The starting design is a 74-residue minibinder modelled against a CHAD domain-containing protein from Flavobacteriales.

Target sequence: MKIESIVTIKKELQHLPMEDLLALCLRLGKFKKENKALLTYLLFESHDEDGYIASVKSTLDELFEGMNTDSYFYMKKTIRKILRQIRVYSRYSNKKTTEVELLLYFCERLNQLKPSIHRNRTLSNLYERQIISIKKKISVLHEDLQYDYNLQLQDLRQ

Starting binder: NNDDDGDDEGDSEEAILEMMSDMLEEAKATGDTKLGLIAFIIGLLVFFSVSDENAGAFISLLSEIIDFLKSQRQ

The two are predicted to dock like this:
């Protein structure tokens, strides 16, 4: 099987009629859930970022509620999965506030877990790394936003 | 032809981003909806292979392409 370069693919796409290009775009969307999710964001969610964030938080809630809390080993696996999901959902959006919102929520939910993640060295370190990361991400936002997010961050440290 | 100009260079993230940006600029200048759609398809093909450092630029450009395509209304 020979895989063509993007330049070669572009040249062939230019020869296709519009209807074939649309059909191809839909086939790409159907091929992978990630493509379908990206299309959904670009077409429907990018102009309602607050709605997108709320939808993602609802998805994260399902993951937290389904977590096996019988041991820190199982909790750690799910917590790392949730963090990977936050990276994926943040990546669809170019708004830096989206990642800050999701990470603040993540830390809030981590603090609510039983047994407490703060009794486990690995999970406590993961939490502190997120706090440091969030503070850095807030610092590059427009100054109007930094004050409110830093207040939320301060509440998480207490 | 013997245009041995390093075709693999055309698949770099930066080269693809530049190509998509140039395509969108031309599409806007000429009202070429098809060219805009081709740029969008190229972005879909590569987005999940793009580094985290460039993902924001690709999303911004994909969003601009969508805005252009919506503005064409046919």
């Amino acid at each position: 099987m020979k895989i063509e370069s993007i330049v070669t693919i572009k040249k062939e796409l230019q020869h296709l009629p519009m209807e074939d290009l649309l059909a191809l775009c839909l086939r790409l969307g159907k091929f992978k859930k990630e493509n379908k999710a990206l299309l959904t964001y670009l077409l429907f969610e990018s102009h309602d970022e607050d709605g997108y964030i709320a939808s993602v938080k609802s998805t994260l809630d399902e993951l937290f509620e389904g977590m096996n809390t019988d041991s820190y080993f199982y909790m750690k696996k799910t917590i790392r999965k949730i963090l990977r999901q936050i990276r994926v959902y943040s990546r669809y959006s170019n708004k830096k506030t989206t990642e800050v919102e999701l990470l603040l929520y993540f830390c809030e939910r981590l603090n609510q877990l039983k047994p407490s993640i703060h009794r486990n060295r690995t999970l406590s370190n993961l939490y502190e790394r997120q706090i440091i990361s969030i503070k850095k991400k807030i610092s590059v936002l427009h100054e109007d936003l930094q004050y409110d997010y830093n207040l939320q961050l301060q509440d998480l440290r207490q | 032809n013997n245009d041995d100009d390093g075709d693999d260079e055309g698949d770099s993230e930066e080269a693809i981003l530049e190509m998509m940006s140039d395509m969108l600029e031309e599409a806007k200048a000429t009202g070429d909806t098809k060219l805009g759609l081709i740029a969008f398809i190229i972005g879909l093909l590569v987005f999940f292979s793009v580094s985290d450092e460039n993902a924001g630029a690709f999303i911004s450009l994909l969003s601009e392409i969508i805005d252009f395509l919506k503005s064409q209304r046919q």

The binder's second helix lies along a largely hydrophobic surface that includes target Leu13, Leu21, Cys25, Leu38 and Leu39. Its first helix meets target Ile6 and Lys10, while its third runs from target Arg91 and Tyr92 toward Leu42 and Leu43. All structures and outcomes here are computed predictions, not laboratory measurements.

Each design is made from, and compared with, the working design, meaning the best so far. Mutated residues always belong to the binder, and their contact partners to the target.

## Design 1: Asp11 and Leu62

Q: What happens with p.Asp11Asn and p.Leu62Ala? Loop residue Asp11 touches target Ser5 and Ile6, hydrogen-bonding to the latter's backbone. Leu62, in helix 3, meets target Leu42.

A: Predicted affinity holds about level, and the starting design stays. Asn11 has no stable partner, while Ala62 still reaches Leu42. The loop's hydrogen bond appears dispensable.

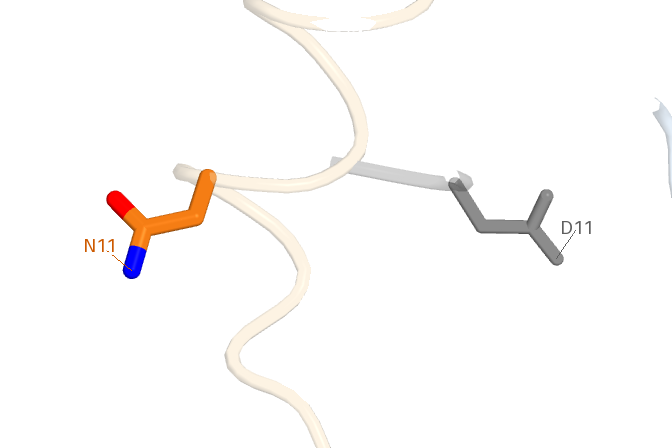
The p.Asp11Asn site, with the old binder overlaid on the new pose (old side chain gray, new orange); target residues, blue in close-ups, are too distant to be drawn. Each close-up shows one of several predicted models, with close polar atoms joined by dashes; the discussion ignores those that don't recur across predictions.

## Design 2: Asp11 and Phe40

Q: What about p.Asp11Leu with p.Phe40Leu? Asp11 sits by target Ser5 and Ile6, and Phe40, in helix 2, covers target Cys25, Leu39 and Leu42.

A: Predicted affinity is much the same, so neither is kept. Leu11 moves to Val7, and Leu40 only grazes Cys25. Binder Ile41 and Ile66 gain hydrophobic contacts, perhaps compensating, while binder Ile16 loses target Ile6.

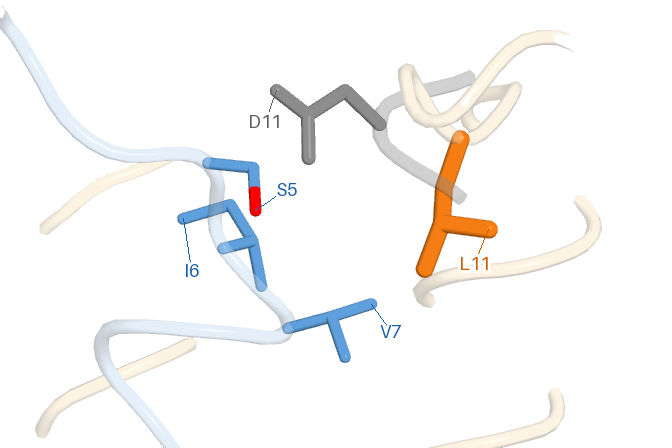
The p.Asp11Leu site with target Ser5, Ile6 and Val7.

## Design 3: Ser63

Q: Ser63, in helix 3, only brushes target Leu42. What does p.Ser63Ile do?

A: Predicted affinity rises, and this becomes the working design. Ile63 rests against target Ser46, binder Asp67 gains a hydrogen bond to target His47, and binder Ile41 reaches target Leu13. The larger side chain probably fills space that serine leaves open, settling helix 3 against this target loop.

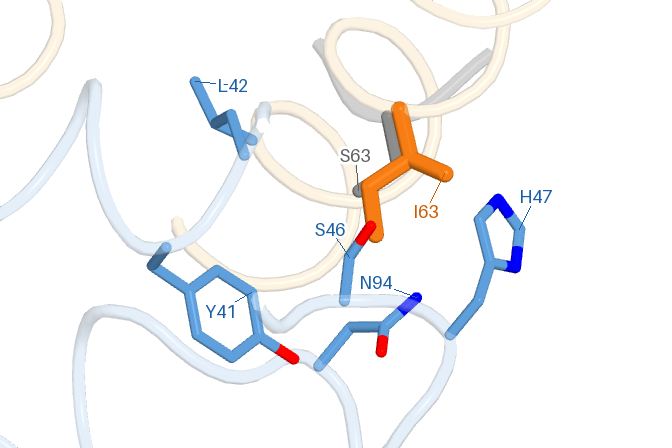
The p.Ser63Ile site with target Tyr41, Leu42, Ser46, His47 and Asn94.

## Design 4: Val46

Q: Val46, in helix 2, touches target Ile6. How does p.Val46Tyr fare?

A: It makes little difference to predicted affinity and is dropped. Tyr46 keeps the same partner, suggesting that the ring fits but adds little. Binder Met19 and Ile42 also reach target Ile6, while binder Ile41 loses target Leu13.

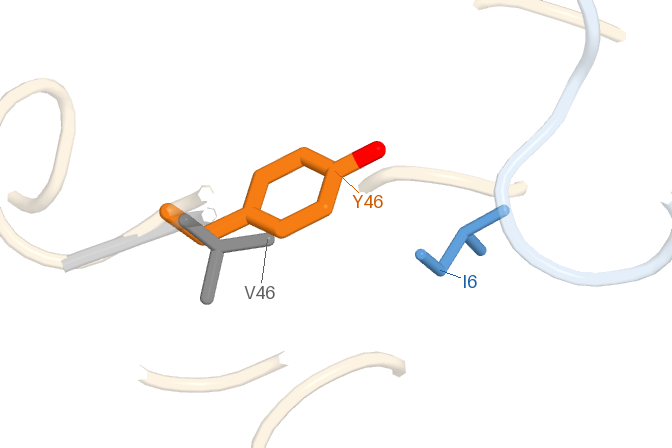
The p.Val46Tyr site with target Ile6.

## Design 5: Phe40 and Asp52

Q: What follows from p.Phe40Tyr with p.Asp52Gln? Phe40 lies against target Cys25, Leu39 and Leu42. Asp52, in helix 3, forms salt bridges with target Arg87 and Arg91.

A: Predicted affinity falls, and the pair is discarded. Tyr40 keeps the same partners, but neutral Gln52 offers only a hydrogen bond to Arg91. The lost charge pairing is a plausible cause, though a hydroxyl in hydrophobic surroundings could also cost something.

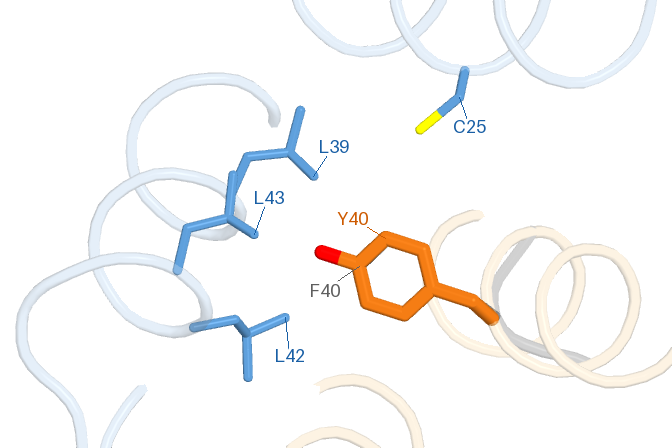
The p.Phe40Tyr site with target Cys25, Leu39, Leu42 and Leu43.

## Design 6: Met23 and Leu35

Q: Met23, in helix 1, leans on target Lys10, and Leu35, in helix 2, skims target Gln14. What do p.Met23Asp and p.Leu35Tyr bring?

A: Predicted affinity hardly moves, and neither is retained. Asp23 forms a salt bridge with Lys10, while Tyr35 finds no lasting contact. The new charge pair may merely replace what methionine's packing provides.

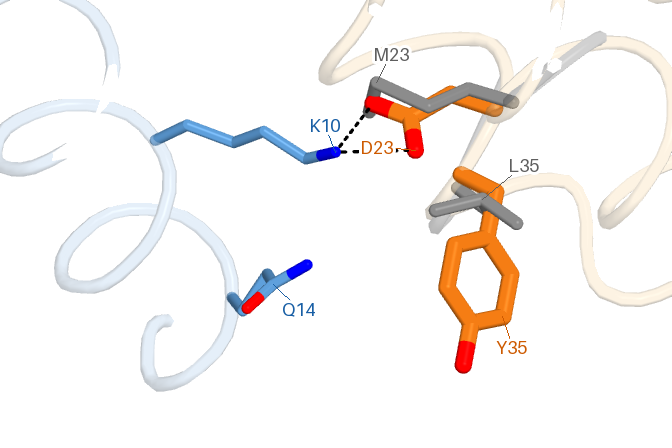
The p.Met23Asp and p.Leu35Tyr sites with target Lys10 and Gln14.

## Design 7: Leu37

Q: Leu37, in helix 2, nestles against target Leu21 and Leu22. What is the effect of p.Leu37Ala?

A: The working design stays, with predicted affinity about equal. Ala37 touches Met18 instead, and binder Ile41 loses target Leu13. The contacts do not explain why losing this packing costs so little.

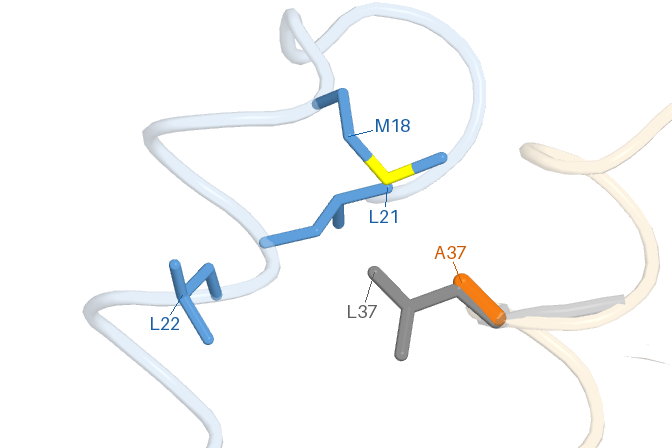
The p.Leu37Ala site with target Met18, Leu21 and Leu22.

## Design 8: Ile59

Q: What does p.Ile59Glu do in helix 3, where isoleucine fits against target Tyr92, Ser93 and Asn94?

A: Predicted affinity falls, so Ile59 remains. Glu59 keeps those neighbors and adds Tyr41, but forms no salt bridge or hydrogen bond. Partly burying an unpaired charge probably outweighs the extra contact.

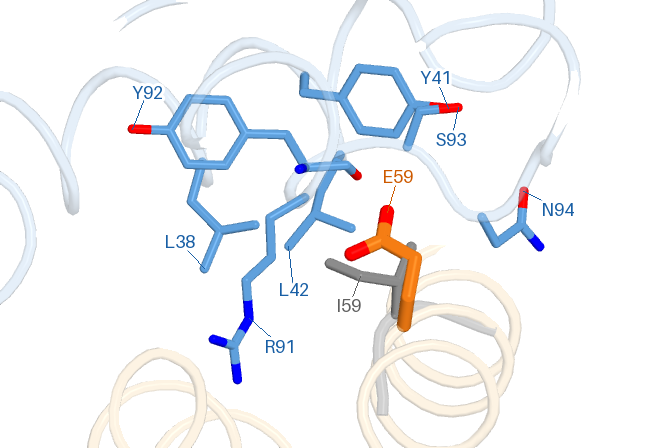
The p.Ile59Glu site with target residues including Tyr41, Tyr92, Ser93 and Asn94.

## Design 9: Lys34

Q: Lys34, in helix 2, hydrogen-bonds to the backbone of target Gln14 and Leu16 and lies along Leu21. How does p.Lys34Arg compare?

A: The two are about even in predicted affinity, and lysine stays. Arg34 preserves these interactions and adds packing against Gln14. Either long, positive side chain seems able to reach the backbone carbonyls.

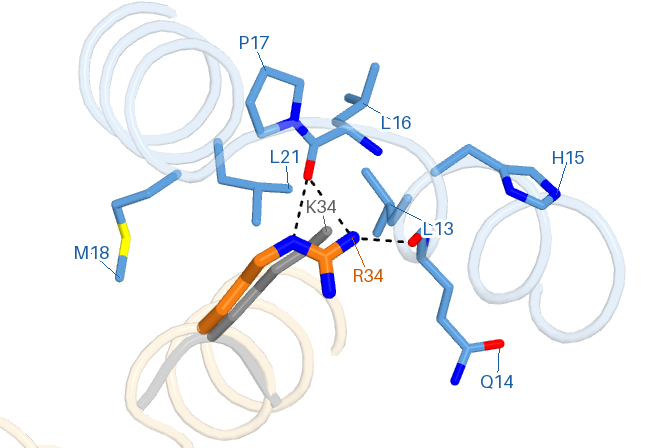
The p.Lys34Arg site with target residues including Gln14, Leu16 and Leu21.

## Design 10: Asp52

Q: Asp52 pairs with target Arg87 and Arg91. What comes of p.Asp52Glu?

A: Predicted affinity is essentially unchanged, and Asp52 stays. Glu52 bridges only to Arg91. Together with design 5, this hints that a negative charge near Arg91 matters more than reaching Arg87.

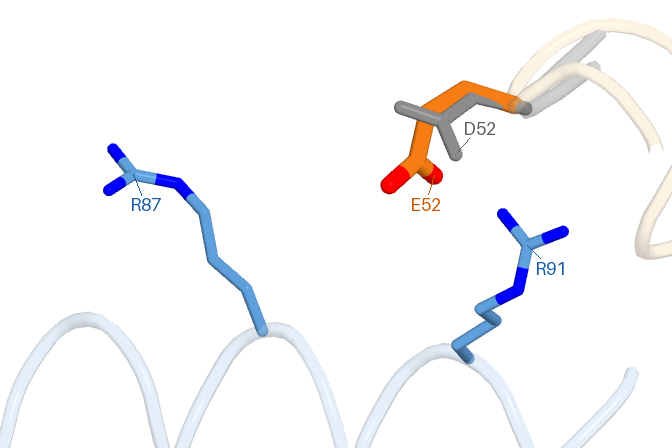
The p.Asp52Glu site with target Arg87 and Arg91.

## Design 11: Lys70

Q: What about p.Lys70Phe, late in helix 3, where lysine hydrogen-bonds to the backbone of target Leu43?

A: No clear shift in predicted affinity follows, and the mutation is left behind. Phe70 lies against Leu43, apparently trading a polar contact for a hydrophobic one of similar worth.

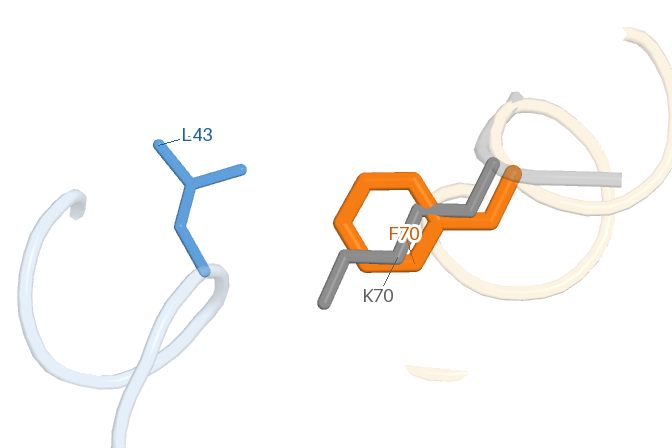
The p.Lys70Phe site with target Leu43.

## Design 12: Phe47

Q: Phe47, in helix 2, contacts target Leu38, Arg91 and Tyr92, and its backbone hydrogen-bonds to Arg91. How does p.Phe47Gln turn out?

A: Predicted affinity remains about the same, and the working design stands. Gln47 retains only Leu38. The lost contacts would suggest a penalty, so they do not account for this result.

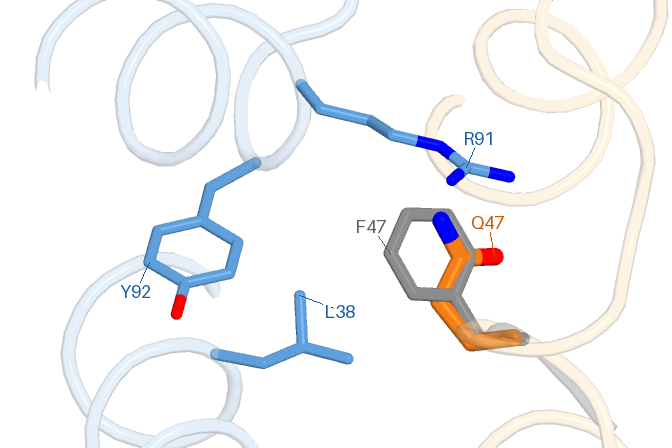
The p.Phe47Gln site with target Leu38, Arg91 and Tyr92.

## Design 13: Thr33 and Ile66

Q: What happens when p.Thr33Glu joins p.Ile66Phe? Thr33, in helix 2, touches target Met18, and Ile66, in helix 3, touches target Leu43.

A: Predicted affinity falls, and both are set aside. Glu33 stays beside Met18, Phe66 spans Leu42 and Leu43, and binder Lys70 loses its hydrogen bond, although design 11 tolerates that loss. A charge beside methionine or crowding by the ring could be responsible, but the pair cannot be separated.

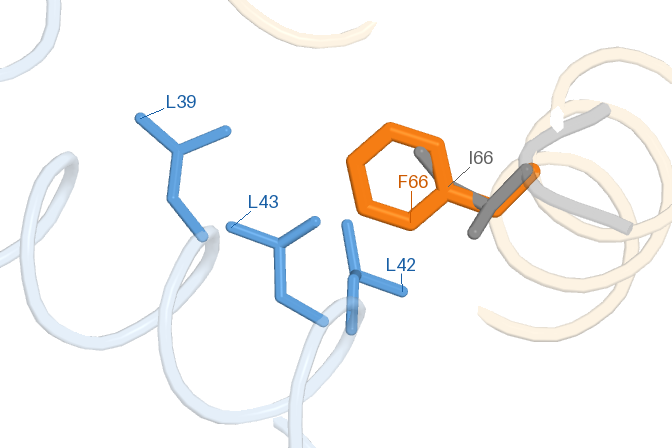
The p.Ile66Phe site with target Leu39, Leu42 and Leu43.

## Design 14: Phe40 and Phe48

Q: What results from p.Phe40Leu with p.Phe48Asn, both in helix 2? Phe40 covers target Cys25, Leu39 and Leu42, while Phe48 meets target Glu34, Asn35, Leu38 and Tyr92.

A: Predicted affinity rises, and both mutations enter the working design. Leu40 touches Leu39, and Asn48 hydrogen-bonds to Asn35. Binder Ile41 gains target Leu24, and binder Ile66 gains target Leu42.

Asparagine may suit this partly polar patch, and removing bulky rings may let the helix seat better. Leu40 also appears in design 2 without a gain, but neither mutation is tested alone, so the credit belongs to the pair.

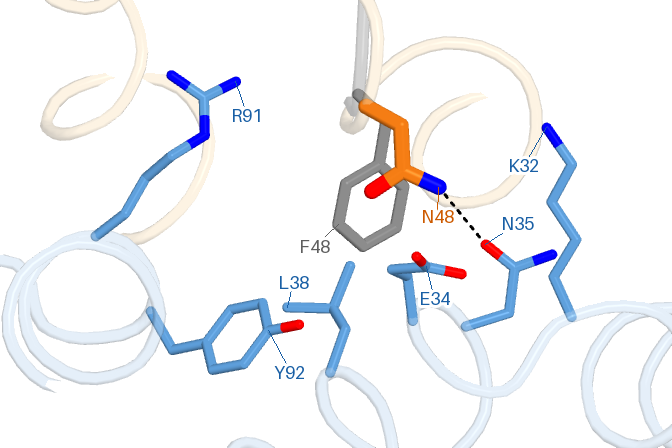
The p.Phe48Asn site with target residues including Glu34, Asn35, Leu38 and Tyr92.

## Design 15: Leu44

Q: Leu44, in helix 2, sits against target Leu38 and Leu39. What does p.Leu44Val change?

A: Predicted affinity stays close to that of the working design, which keeps leucine. Val44 touches Asn35 and Leu39, and binder Ile41 loses target Leu24. A smaller hydrophobic side chain seems adequate here.

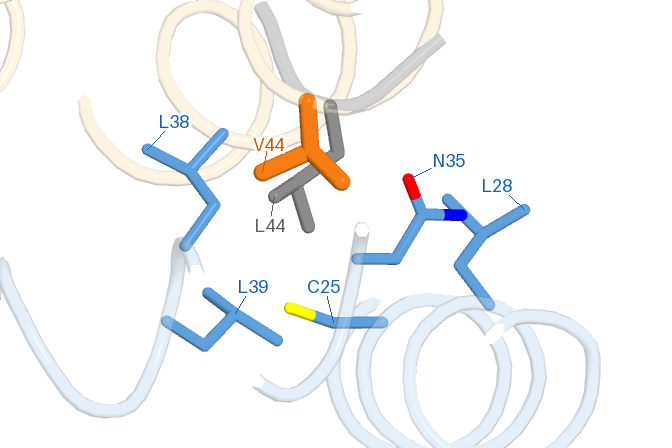
The p.Leu44Val site with target residues including Asn35, Leu38 and Leu39.

## Design 16: Ile16

Q: How does p.Ile16Thr fare in helix 1, where isoleucine touches target Ile6?

A: Predicted affinity is steady, and the mutation is not adopted. Thr16 makes no consistent contact, perhaps at little cost because other binder residues also cover target Ile6.

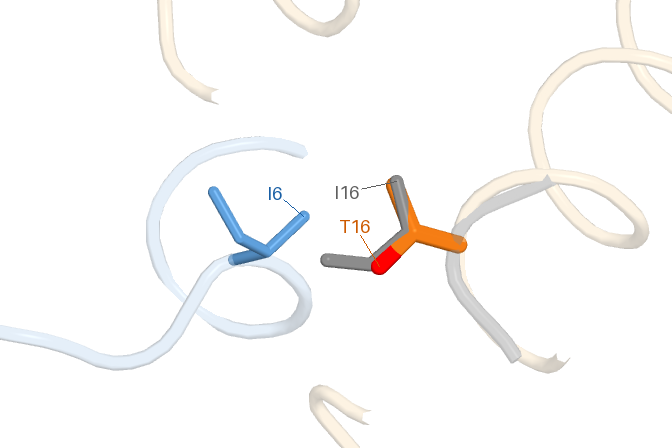
The p.Ile16Thr site with target Ile6.

## Design 17: Met19 and Leu62

Q: Met19, in helix 1, now reaches target Ile6, Val7 and Lys10, while Leu62 meets target Leu42. What do p.Met19Ile and p.Leu62Phe do?

A: They leave predicted affinity about level and are not kept. Ile19 retains only Lys10, whereas Phe62 adds Leu38 and binder Leu37 gains target Cys25. The changes may cancel, or each may matter little.

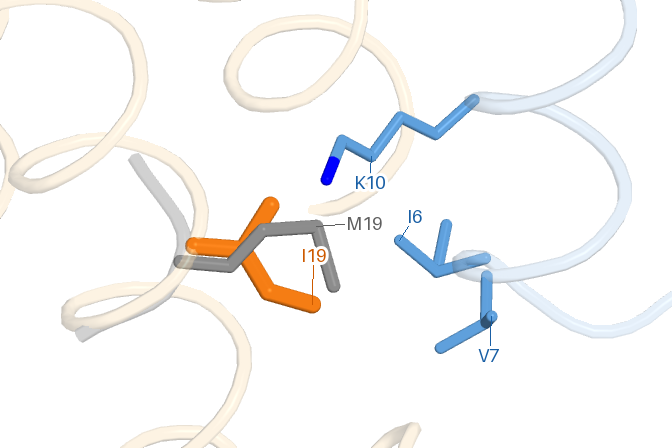
The p.Met19Ile site with target Ile6, Val7 and Lys10.

## Design 18: Ser51 and Leu62

Q: What about p.Ser51Thr with p.Leu62Phe? Loop residue Ser51 grazes target Arg91, and Leu62 rests on target Leu42.

A: Predicted affinity shows no real change, and neither is carried forward. Thr51 remains marginal, Phe62 again adds Leu38, and binder Ile66 loses target Leu42. With alanine also tolerated in design 1, position 62 appears permissive about size.

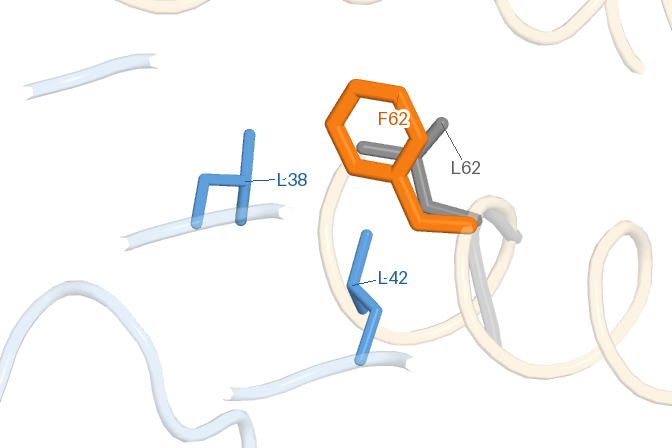
The p.Leu62Phe site with target Leu38 and Leu42.

## The resulting binder

The best design overall is design 14, carrying p.Phe40Leu, p.Phe48Asn and p.Ser63Ile. Its predicted affinity is far above that of the start, and its interface is modelled with confidence.

Final binder: NNDDDGDDEGDSEEAILEMMSDMLEEAKATGDTKLGLIALIIGLLVFNSVSDENAGAFISLLIEIIDFLKSQRQ

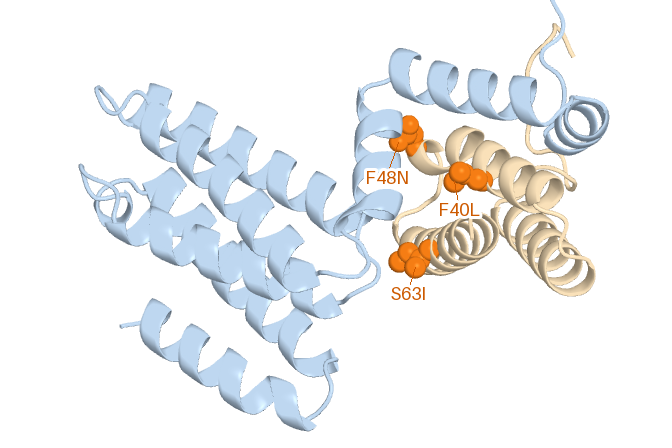
The final complex, with the target pale blue, the binder pale orange and side chains that differ from the start as orange spheres.

## What this target wants

The predictions favor an aliphatic face on binder helix 2, with Ile38, Leu40, Ile41, Leu44 and Leu45 covering target Leu13, Leu21, Leu28, Leu38 and Leu39. Of these, Ile38, Ile41 and Leu45 are never mutated, so only their contacts speak for them. Asn48 facing target Asn35 is favored in combination with Leu40, and either lysine or arginine serves at binder position 34.

On helix 3, the predictions favor isoleucine at 59 against target Tyr92, isoleucine at 63 against target Ser46, and probably an acidic residue at 52 for target Arg91. Binder positions 11, 16, 37, 46, 47, 62 and 70 tolerate the substitutions tried.

The clearest thing to avoid is glutamate at 59. Tyr40 with Gln52, and Glu33 with Phe66, are disfavored as pairs. Across these designs, matching the local chemistry appears to matter more for predicted affinity than simply adding contacts.